Designing a minibinder against ketohydroxyglutarate aldolase

The target is a protein from Actinomycetes listed as ketohydroxyglutarate aldolase, and the sequence used here may be just one domain of it.

Target sequence: MTEPVTVTVDDDGLARLPEVVAALEAAGMRVERVLAAIGAVTGTAAPDAIGDLRAVAGVDGVEPASAPFRLPPPDSDVQ

The binder starts as a helical protein of 93 residues.

Starting sequence: SMLENVIETFFRRARRLYRKMLALPLKPEIKKKVDKEYKKLIKKIYKKIPKLMKKLAAAPSPAAAKAITLAFFDMLDRELAKFIKILKELKNQ

Predicted starting complex, target first:
């Protein structure tokens, strides 16, 4: 059973993003989108792969789909 | 949700890029342009989020909702890429 996941990539990972994506795939992630400017990789993974995804060098975090959607608050610099 | 995670990551990355630019020893007029471009980007995306919610609510299937979501992710990434390019050009002035 797989679930939607969002992987965030730190600055070091952004500098070598193709390597990070390859490592995520090797760790069991089915990659659907690489959002290179944002620094996010989206796709699906089995729940038991989440720990391995977090261990990939250059990964800042791994977020499975879990929280209810809500809009982020407006940036104070815009208001 | 995946949608919330990506949107939040977009705003966090844009804010970090903005703050890093303002920390550089830039001419005051260049800092004003950075501020203007950042606010323009943020306002543009905030206006699009309610429109996205309406599209998702009207989506005729889960596959249509996913397609709408993925197109929105691609648009966010393109807009941030444009912002990064603008910042690089301003940094060189």
């Amino acid at each position: 059973m797989t679930e939607p996941v969002t992987v965030t990539v730190d600055d070091d990972g952004l500098a070598r993003l193709p390597e990070v994506v390859a490592a995520l795939e090797a760790a069991g992630m089915r990659v659907e989108r690489v959002l290179a400017a944002i620094g996010a990789v989206t796709g699906t993974a089995a729940p038991d792969a989440i720990g391995d995804l977090r261990a990939v060098a250059g990964v800042d975090g791994v977020e499975p789909a879990s929280a209810p959607f809500r809009l982020p608050p407006p940036d104070s610099d815009v208001q | 949700s995946m949608l919330e995670n990506v949107i939040e990551t977009f705003f966090r990355r844009a804010r970090r890029l903005y703050r890093k630019m303002l920390a550089l020893p830039l001419k005051p007029e260049i800092k004003k342009k950075v501020d203007k471009e950042y606010k323009k980007l943020i306002k543009k995306i905030y206006k699009k989020i309610p429109k996205l919610m309406k599209k998702l609510a009207a989506a005729p299937s889960p596959a249509a909702a996913k397609a709408i979501t993925l197109a929105f992710f691609d648009m966010l990434d393109r807009e941030l890429a444009k912002f990064i390019k603008i910042l690089k050009e301003l940094k060189n002035q």

The site on the target includes strand residues such as Pro4, Thr6, Arg33, Leu35 and Thr42, a loop from Ala36 to Ile38, and Asp11 on a helix. The starting binder also reaches along the target's C-terminal tail. Every structure and outcome described here is a computed prediction, not a measurement.

Each design makes substitutions in the current lead, the best binder so far, and is compared with it.

What happens when S1Y, R16Y, K43V and L70D are made together? Ser1 shares a backbone hydrogen bond with target Ala67, Arg16 forms a salt bridge with target Asp11, and Lys43 and Leu70 rest against target Val78 and Arg33, respectively. Predicted affinity falls sharply. Tyr1 bonds to target Ala65 instead, Tyr16 only grazes Asp11, and Val43 loses its hold. Asp70 gains a salt bridge with Arg33, but one attractive new contact evidently cannot carry the set.

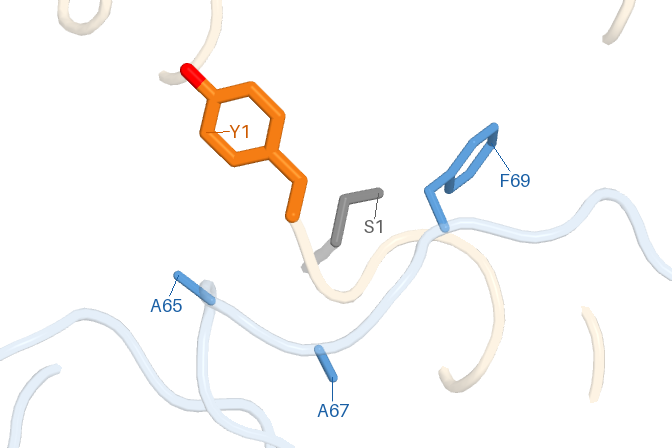
S1Y is shown near target Ala65, Ala67 and Phe69, with the old side chain gray, the new one orange and the target's residues blue. Only one of the repeated predictions is pictured each time, with dashes for its possible hydrogen bonds; the discussion ignores those that don't recur across predictions.

How about L3M, E4L, I42V and L70I? Leu3 and Glu4 lie against target Phe69, and Glu4 also makes a salt bridge and a hydrogen bond with target Arg70. Ile42 touches target Val78, and Leu70 target Arg33. The modelled interface deteriorates. Ile70 keeps its contact, but Met3 disengages, Val42 hardly reaches Val78, and Leu4 retains only Phe69. Losing the acidic partner for Arg70 may contribute, though no substitution is tested alone.

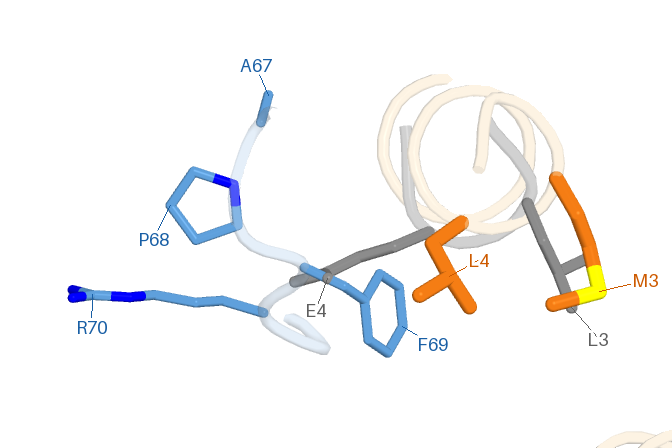
E4L and L3M are shown with target Phe69 and Arg70.

Does F10Y, which adds a hydroxyl to a ring lying against target Ile38, make a difference? Predicted affinity stays about the same, and the starting design remains the current lead. Tyr10 meets Ile38 as phenylalanine does, which suggests that the contact depends on nonpolar surface and gains nothing from the hydroxyl.

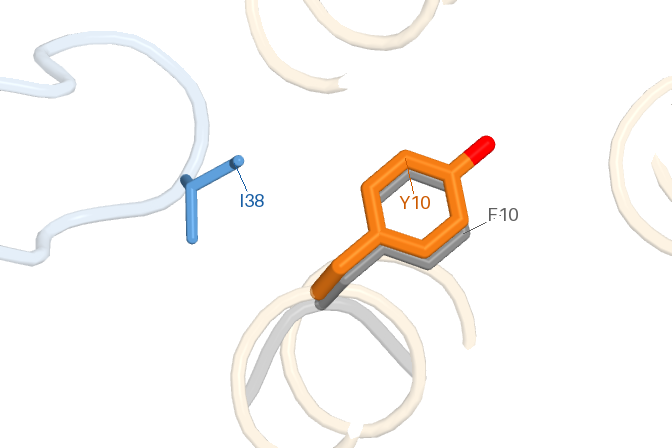
F10Y is shown beside target Ile38.

What does D77I do? The binder's Asp77 nestles against target Leu35, Ala37 and Ile38 and hydrogen-bonds to the backbone of Ala36, Ala37 and Ile38. The substitution is predicted to weaken binding greatly, and the binder can no longer be placed reliably on the target. Although the loop's side chains are hydrophobic, its backbone probably offers NH groups to the carboxylate, and isoleucine cannot accept their hydrogen bonds.

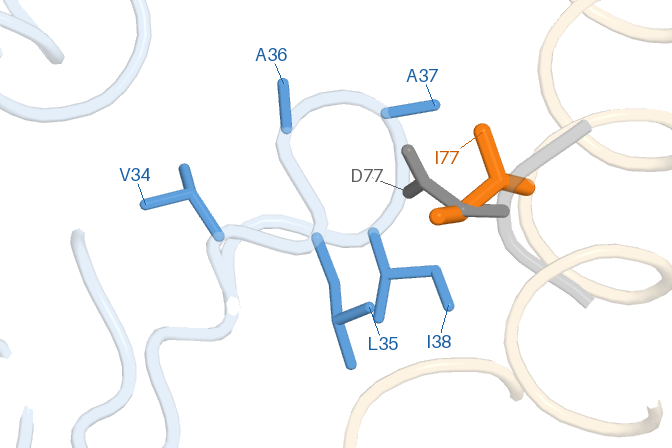
D77I is shown with the target's Val34 to Ile38 segment.

What follows from S1N alone, at the serine whose backbone bonds to target Ala67? The modelled interaction gets weaker. Asn1 hydrogen-bonds to the Ala67 backbone and touches Ala67 and target Phe69, while the binder's Met2 and Asn5 lose contact with target Pro4 and Thr6. The larger side chain may shift the start of the helix at its neighbours' expense.

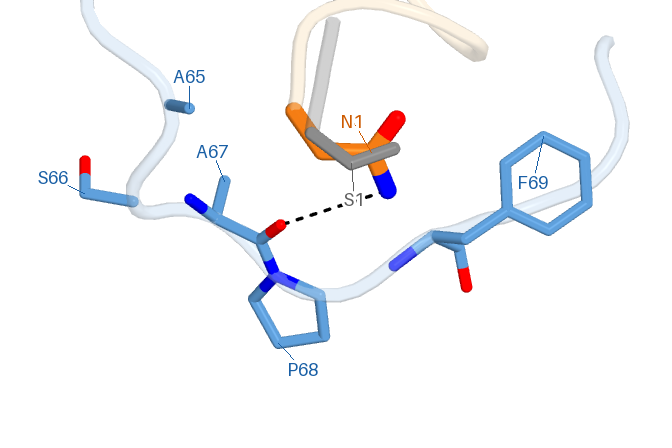
S1N is shown with target Ala65, Ala67 and Phe69.

How does a design with E4D, L70Y, D74M and D77R fare? Glu4 engages target Phe69 and Arg70, Leu70 leans on target Arg33, Asp74 forms a salt bridge with that same arginine, and Asp77 holds the target loop's backbone. Predicted affinity falls steeply. The binder's placement is too uncertain to read new contacts. Losing the carboxylate at 77 could be enough, given D77I, but the other substitutions may add to the damage.

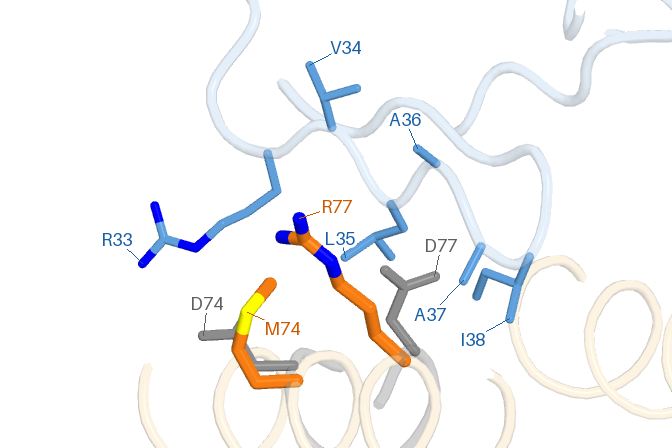
D77R and D74M are shown with the target's Arg33 to Ile38 segment.

What comes of R13D, I42S, D77E and A81V? Arg13 pairs with target Asp11 and bonds to the backbone of target Val9 and Ile38. Ile42 contacts target Val78, Asp77 holds the loop, and Ala81 brushes target Ala37. The modelled interface deteriorates badly. Glu77 preserves the loop hydrogen bonds and Val81 still only brushes Ala37, but Ser42 disengages and Asp13 merely touches Ile38. Placing a negative charge near Asp11 is one plausible cost.

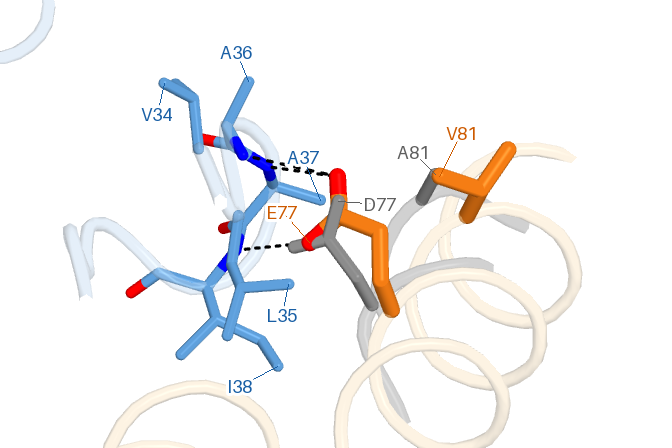
D77E and A81V are shown with target Leu35, Ala36, Ala37 and Ile38.

What about M2Q, where methionine lies across target Pro4 and Thr42? This substitution is predicted to strengthen binding, and the design becomes the current lead. Gln2 keeps those contacts and adds hydrogen bonds to the backbone of target Val5 and Gly43. Glutamine has roughly methionine's reach but ends in an amide that can donate and accept hydrogen bonds. That apparently outweighs the loss of a few contacts elsewhere, including the bond from Ser1 to target Ala67.

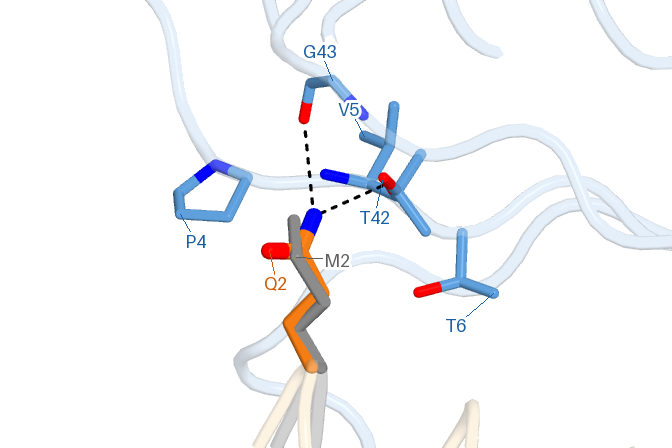
M2Q is shown with target Pro4, Val5, Thr42 and Gly43.

With Gln2 in place, what is the effect of K39R? In the current lead, Lys39 only skims the target's Asp77, Val78 and Gln79. The modelled interaction is essentially unchanged. Arg39 finds no lasting partner, so exchanging one positive side chain for another seems to matter little at this fringe.

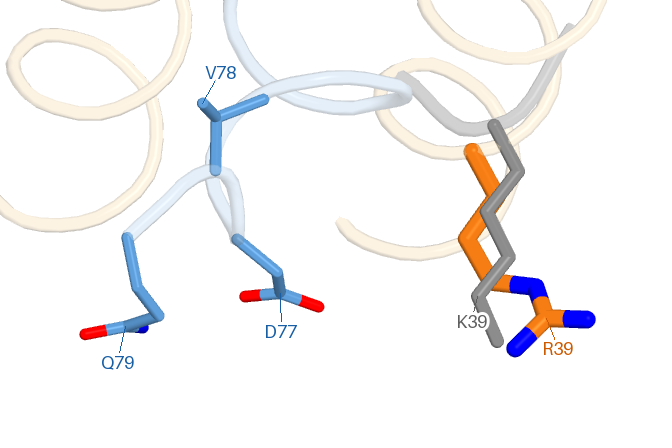
K39R is shown near the target's Asp77, Val78 and Gln79.

Where do R13N, R16K, K43Y and L76I take the design? Both arginines pair with target Asp11, Arg13 also touches target Ile38, Lys43 meets target Val78, and Leu76 grazes Ile38. Predicted affinity falls. Lys16 keeps its salt bridge and Ile76 settles against Ile38, but Tyr43 disengages, and Asn13 bonds to the Ile38 backbone without pairing with Asp11. As with R13D, the missing positive charge at 13 is a suspect, though an unproven one.

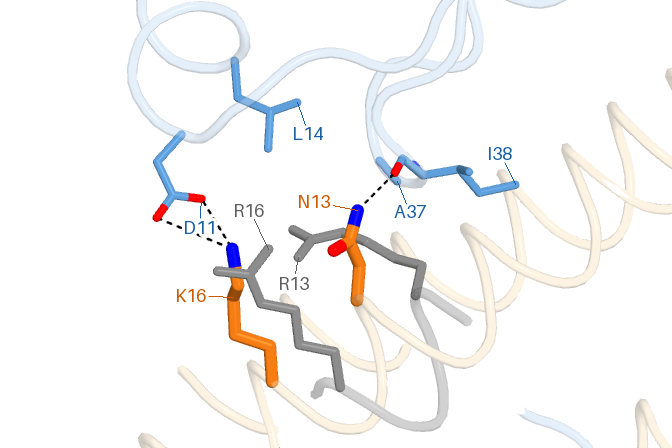
R13N and R16K are shown with target Asp11, Leu14, Ala37 and Ile38.

What should we expect from R12T, K66Y, D74Q and L76I? Arg12 and Leu76 lightly touch target Thr8 and Ile38, respectively, while Lys66 forms a salt bridge with target Glu32 and Asp74 with target Arg33. The modelled interaction gets much weaker. Thr12 has no stable contact, Ile76 meets Ile38, Tyr66 moves to target Pro4, and Gln74 touches Arg33 without a charge to offer. Gln2 also loses its bond to target Gly43. Giving up the charge pairs with Glu32 and Arg33 is a likely part of the cost.

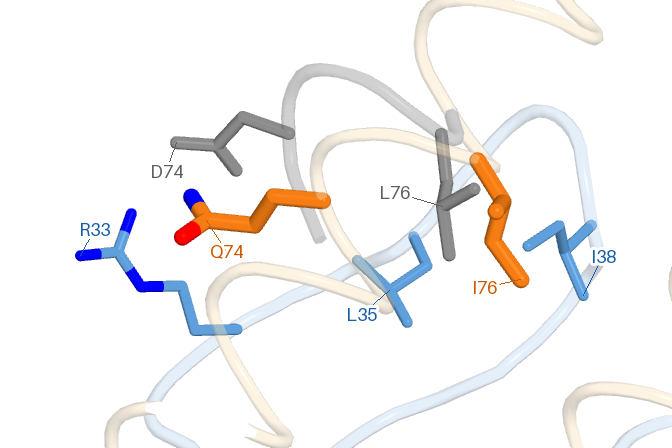
D74Q and L76I are shown with target Arg33, Leu35 and Ile38.

How does the interface respond to Y38R, I42V, D74F and D77E? Tyr38 skims the target's Asp77, Ile42 contacts target Val78, Asp74 pairs with target Arg33, and the binder's own Asp77 holds the loop. The set is predicted to weaken binding severely. Arg38 gains a salt bridge with the target's Asp77, Val42 brushes target Pro74, and Glu77 keeps the loop bonds. Phe74, however, makes no lasting contact, and the binder's Lys66 and Leu70 let go of target Glu32 and Arg33. A new charge pair on the tail seems a poor exchange for that patch.

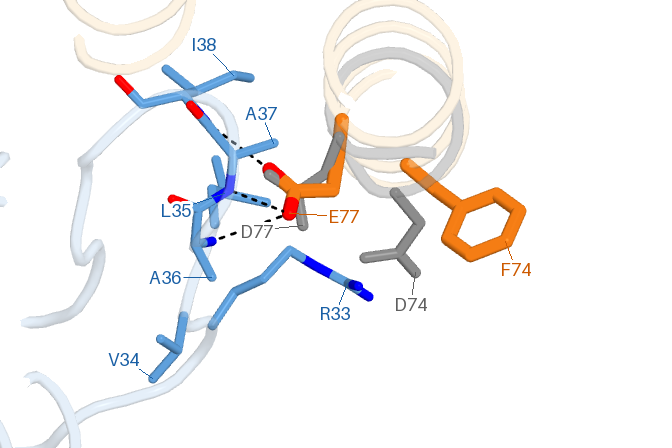
D77E and D74F are shown with the target's Arg33 to Ile38 segment.

What does R16S do by itself, given the salt bridge from Arg16 to target Asp11? Predicted affinity holds roughly level, and the current lead stays. Ser16 makes no stable contact with the target. The bridge may be dispensable because the binder's Arg13 and Lys20 also pair with Asp11.

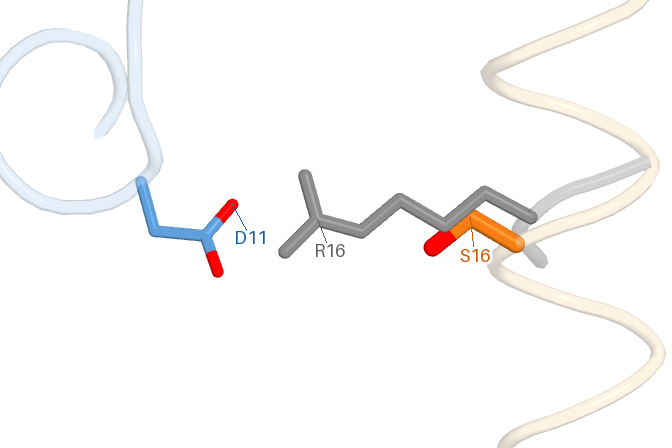
R16S is shown near target Asp11.

What results from Q2I, K20R, D77E and L80F? Gln2 bonds to the backbone of target Val5 and Gly43, Lys20 pairs with target Asp11, Asp77 holds the loop, and Leu80 covers target Ala37 and Ile38. The modelled interface deteriorates greatly. Ile2 touches target Pro4, Val5, Thr6 and Ala65 without the hydrogen bonds, and Arg20 disengages, while Glu77 and Phe80 stay on the loop. The lost amide at 2 probably matters. Glutamate's extra length at 77 may too, but it always comes with other substitutions.

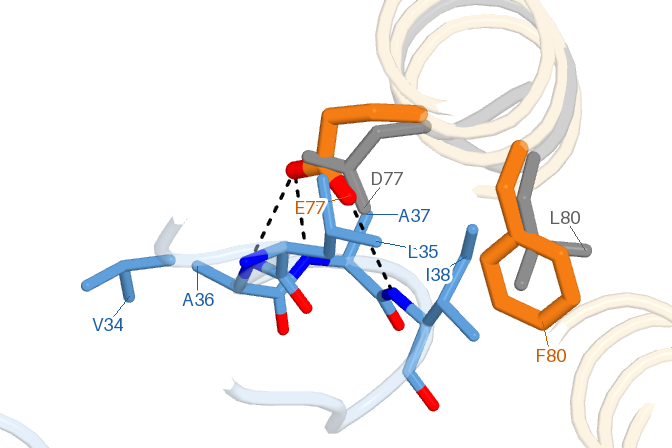
D77E and L80F are shown with target Leu35, Ala36, Ala37 and Ile38.

How does F10L compare, with a branched side chain replacing the ring against target Ile38? The modelled interaction is about as strong as before, so the substitution is not kept. Leu10 still contacts Ile38. Together with F10Y, this suggests that a sizeable nonpolar surface is enough here, aromatic or not.

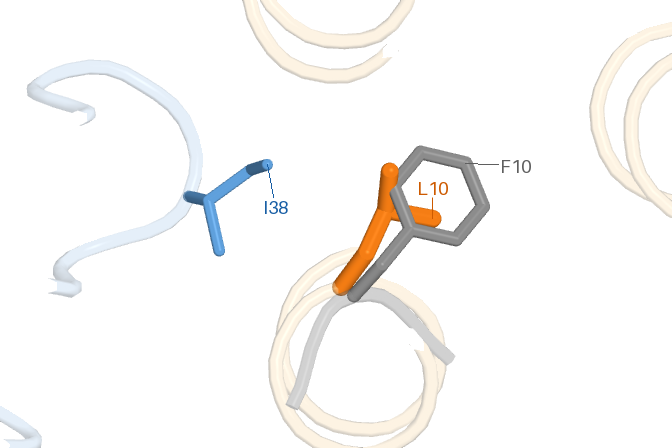
F10L is shown beside target Ile38.

And I42Q, which puts a polar side chain where isoleucine meets target Val78? Predicted affinity shows no clear change, and the current lead stands. Gln42 still lies against Val78, so this contact does not appear to need a strictly hydrophobic residue.

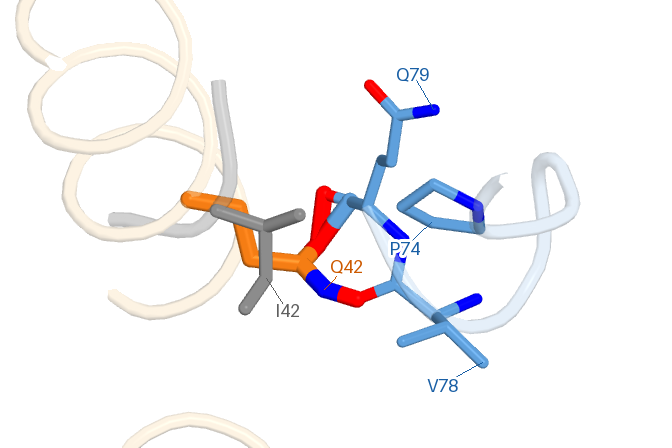
I42Q is shown with target Pro74, Val78 and Gln79.

What does Q2W bring, where glutamine touches target Pro4 and Thr42 and bonds to Val5 and Gly43? The modelled interaction gets far weaker. Trp2 lies against target Pro4 and Ala65, having lost Thr42 and the backbone bonds, and binder contacts with target Leu35, Asp11 and Ala37 slip too. The bulky ring probably cannot fit where the slender glutamine and methionine do.

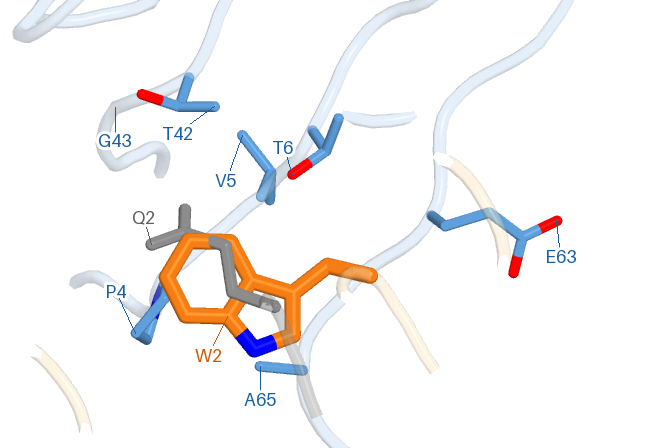
Q2W is shown with target Pro4, Val5, Thr42, Gly43 and Ala65.

What happens with T9I, M21T, L41F and P50A? Thr9 sits against target Thr8 and Ile38, while Met21, Leu41 and Pro50 have no regular contact with the target. Predicted affinity rises, and this design becomes the current lead. Ile9 keeps threonine's contacts and also reaches target Ala40, plausibly filling a nonpolar patch more fully, although the binder's Val6 and Ile84 lose their contacts. The other new residues stay off the target but could affect the binder's fold, with Ala50 suiting a helix better than proline. No single substitution can take the credit.

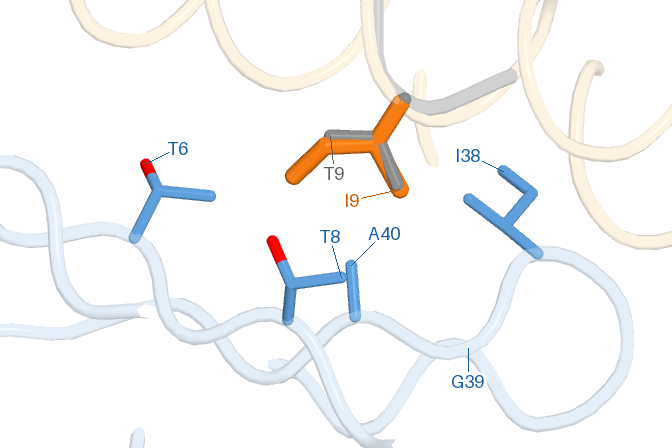
T9I is shown with target Thr8, Ile38 and Ala40.

That design is the best overall. It carries M2Q, T9I, M21T, L41F and P50A, its interface is modelled with confidence, and it is predicted to bind far more strongly than the starting design.

Final sequence: SQLENVIEIFFRRARRLYRKTLALPLKPEIKKKVDKEYKKFIKKIYKKIAKLMKKLAAAPSPAAAKAITLAFFDMLDRELAKFIKILKELKNQ

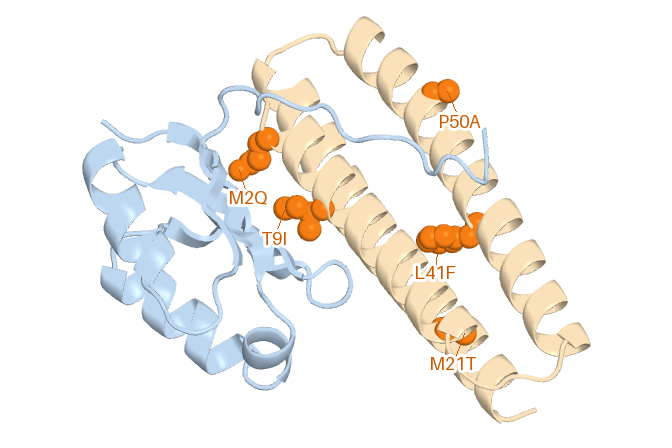
The final complex is shown with the target pale blue, the binder pale orange and the side chains that differ from the start as orange spheres.

So what does this target want from a binder? The predictions favor side chains that hydrogen-bond to its backbone: the binder's Asp77 at the target's Ala36 to Ile38 loop, and Gln2 at target Val5 and Gly43. Around them they favor nonpolar cover, with binder Ile9, Phe10 and Leu80 on target Ile38 and binder Phe73 on target Leu35. Position 10 accepts leucine or tyrosine too, while the case for Ile9 comes from a combined design.

The predictions also favor keeping the binder's Arg13 opposite target Asp11, Lys66 opposite target Glu32 and Asp74 opposite target Arg33, although none is tested alone. Binder positions 16, 39 and 42 tolerate the single substitutions tried, and the final model has no steady contacts with the target's tail from Phe69 onward. The clearest things to avoid are isoleucine at 77, tryptophan at 2 and, less severely, asparagine at 1. Even glutamate at 77 deserves caution, since every design containing it is predicted to bind much more weakly.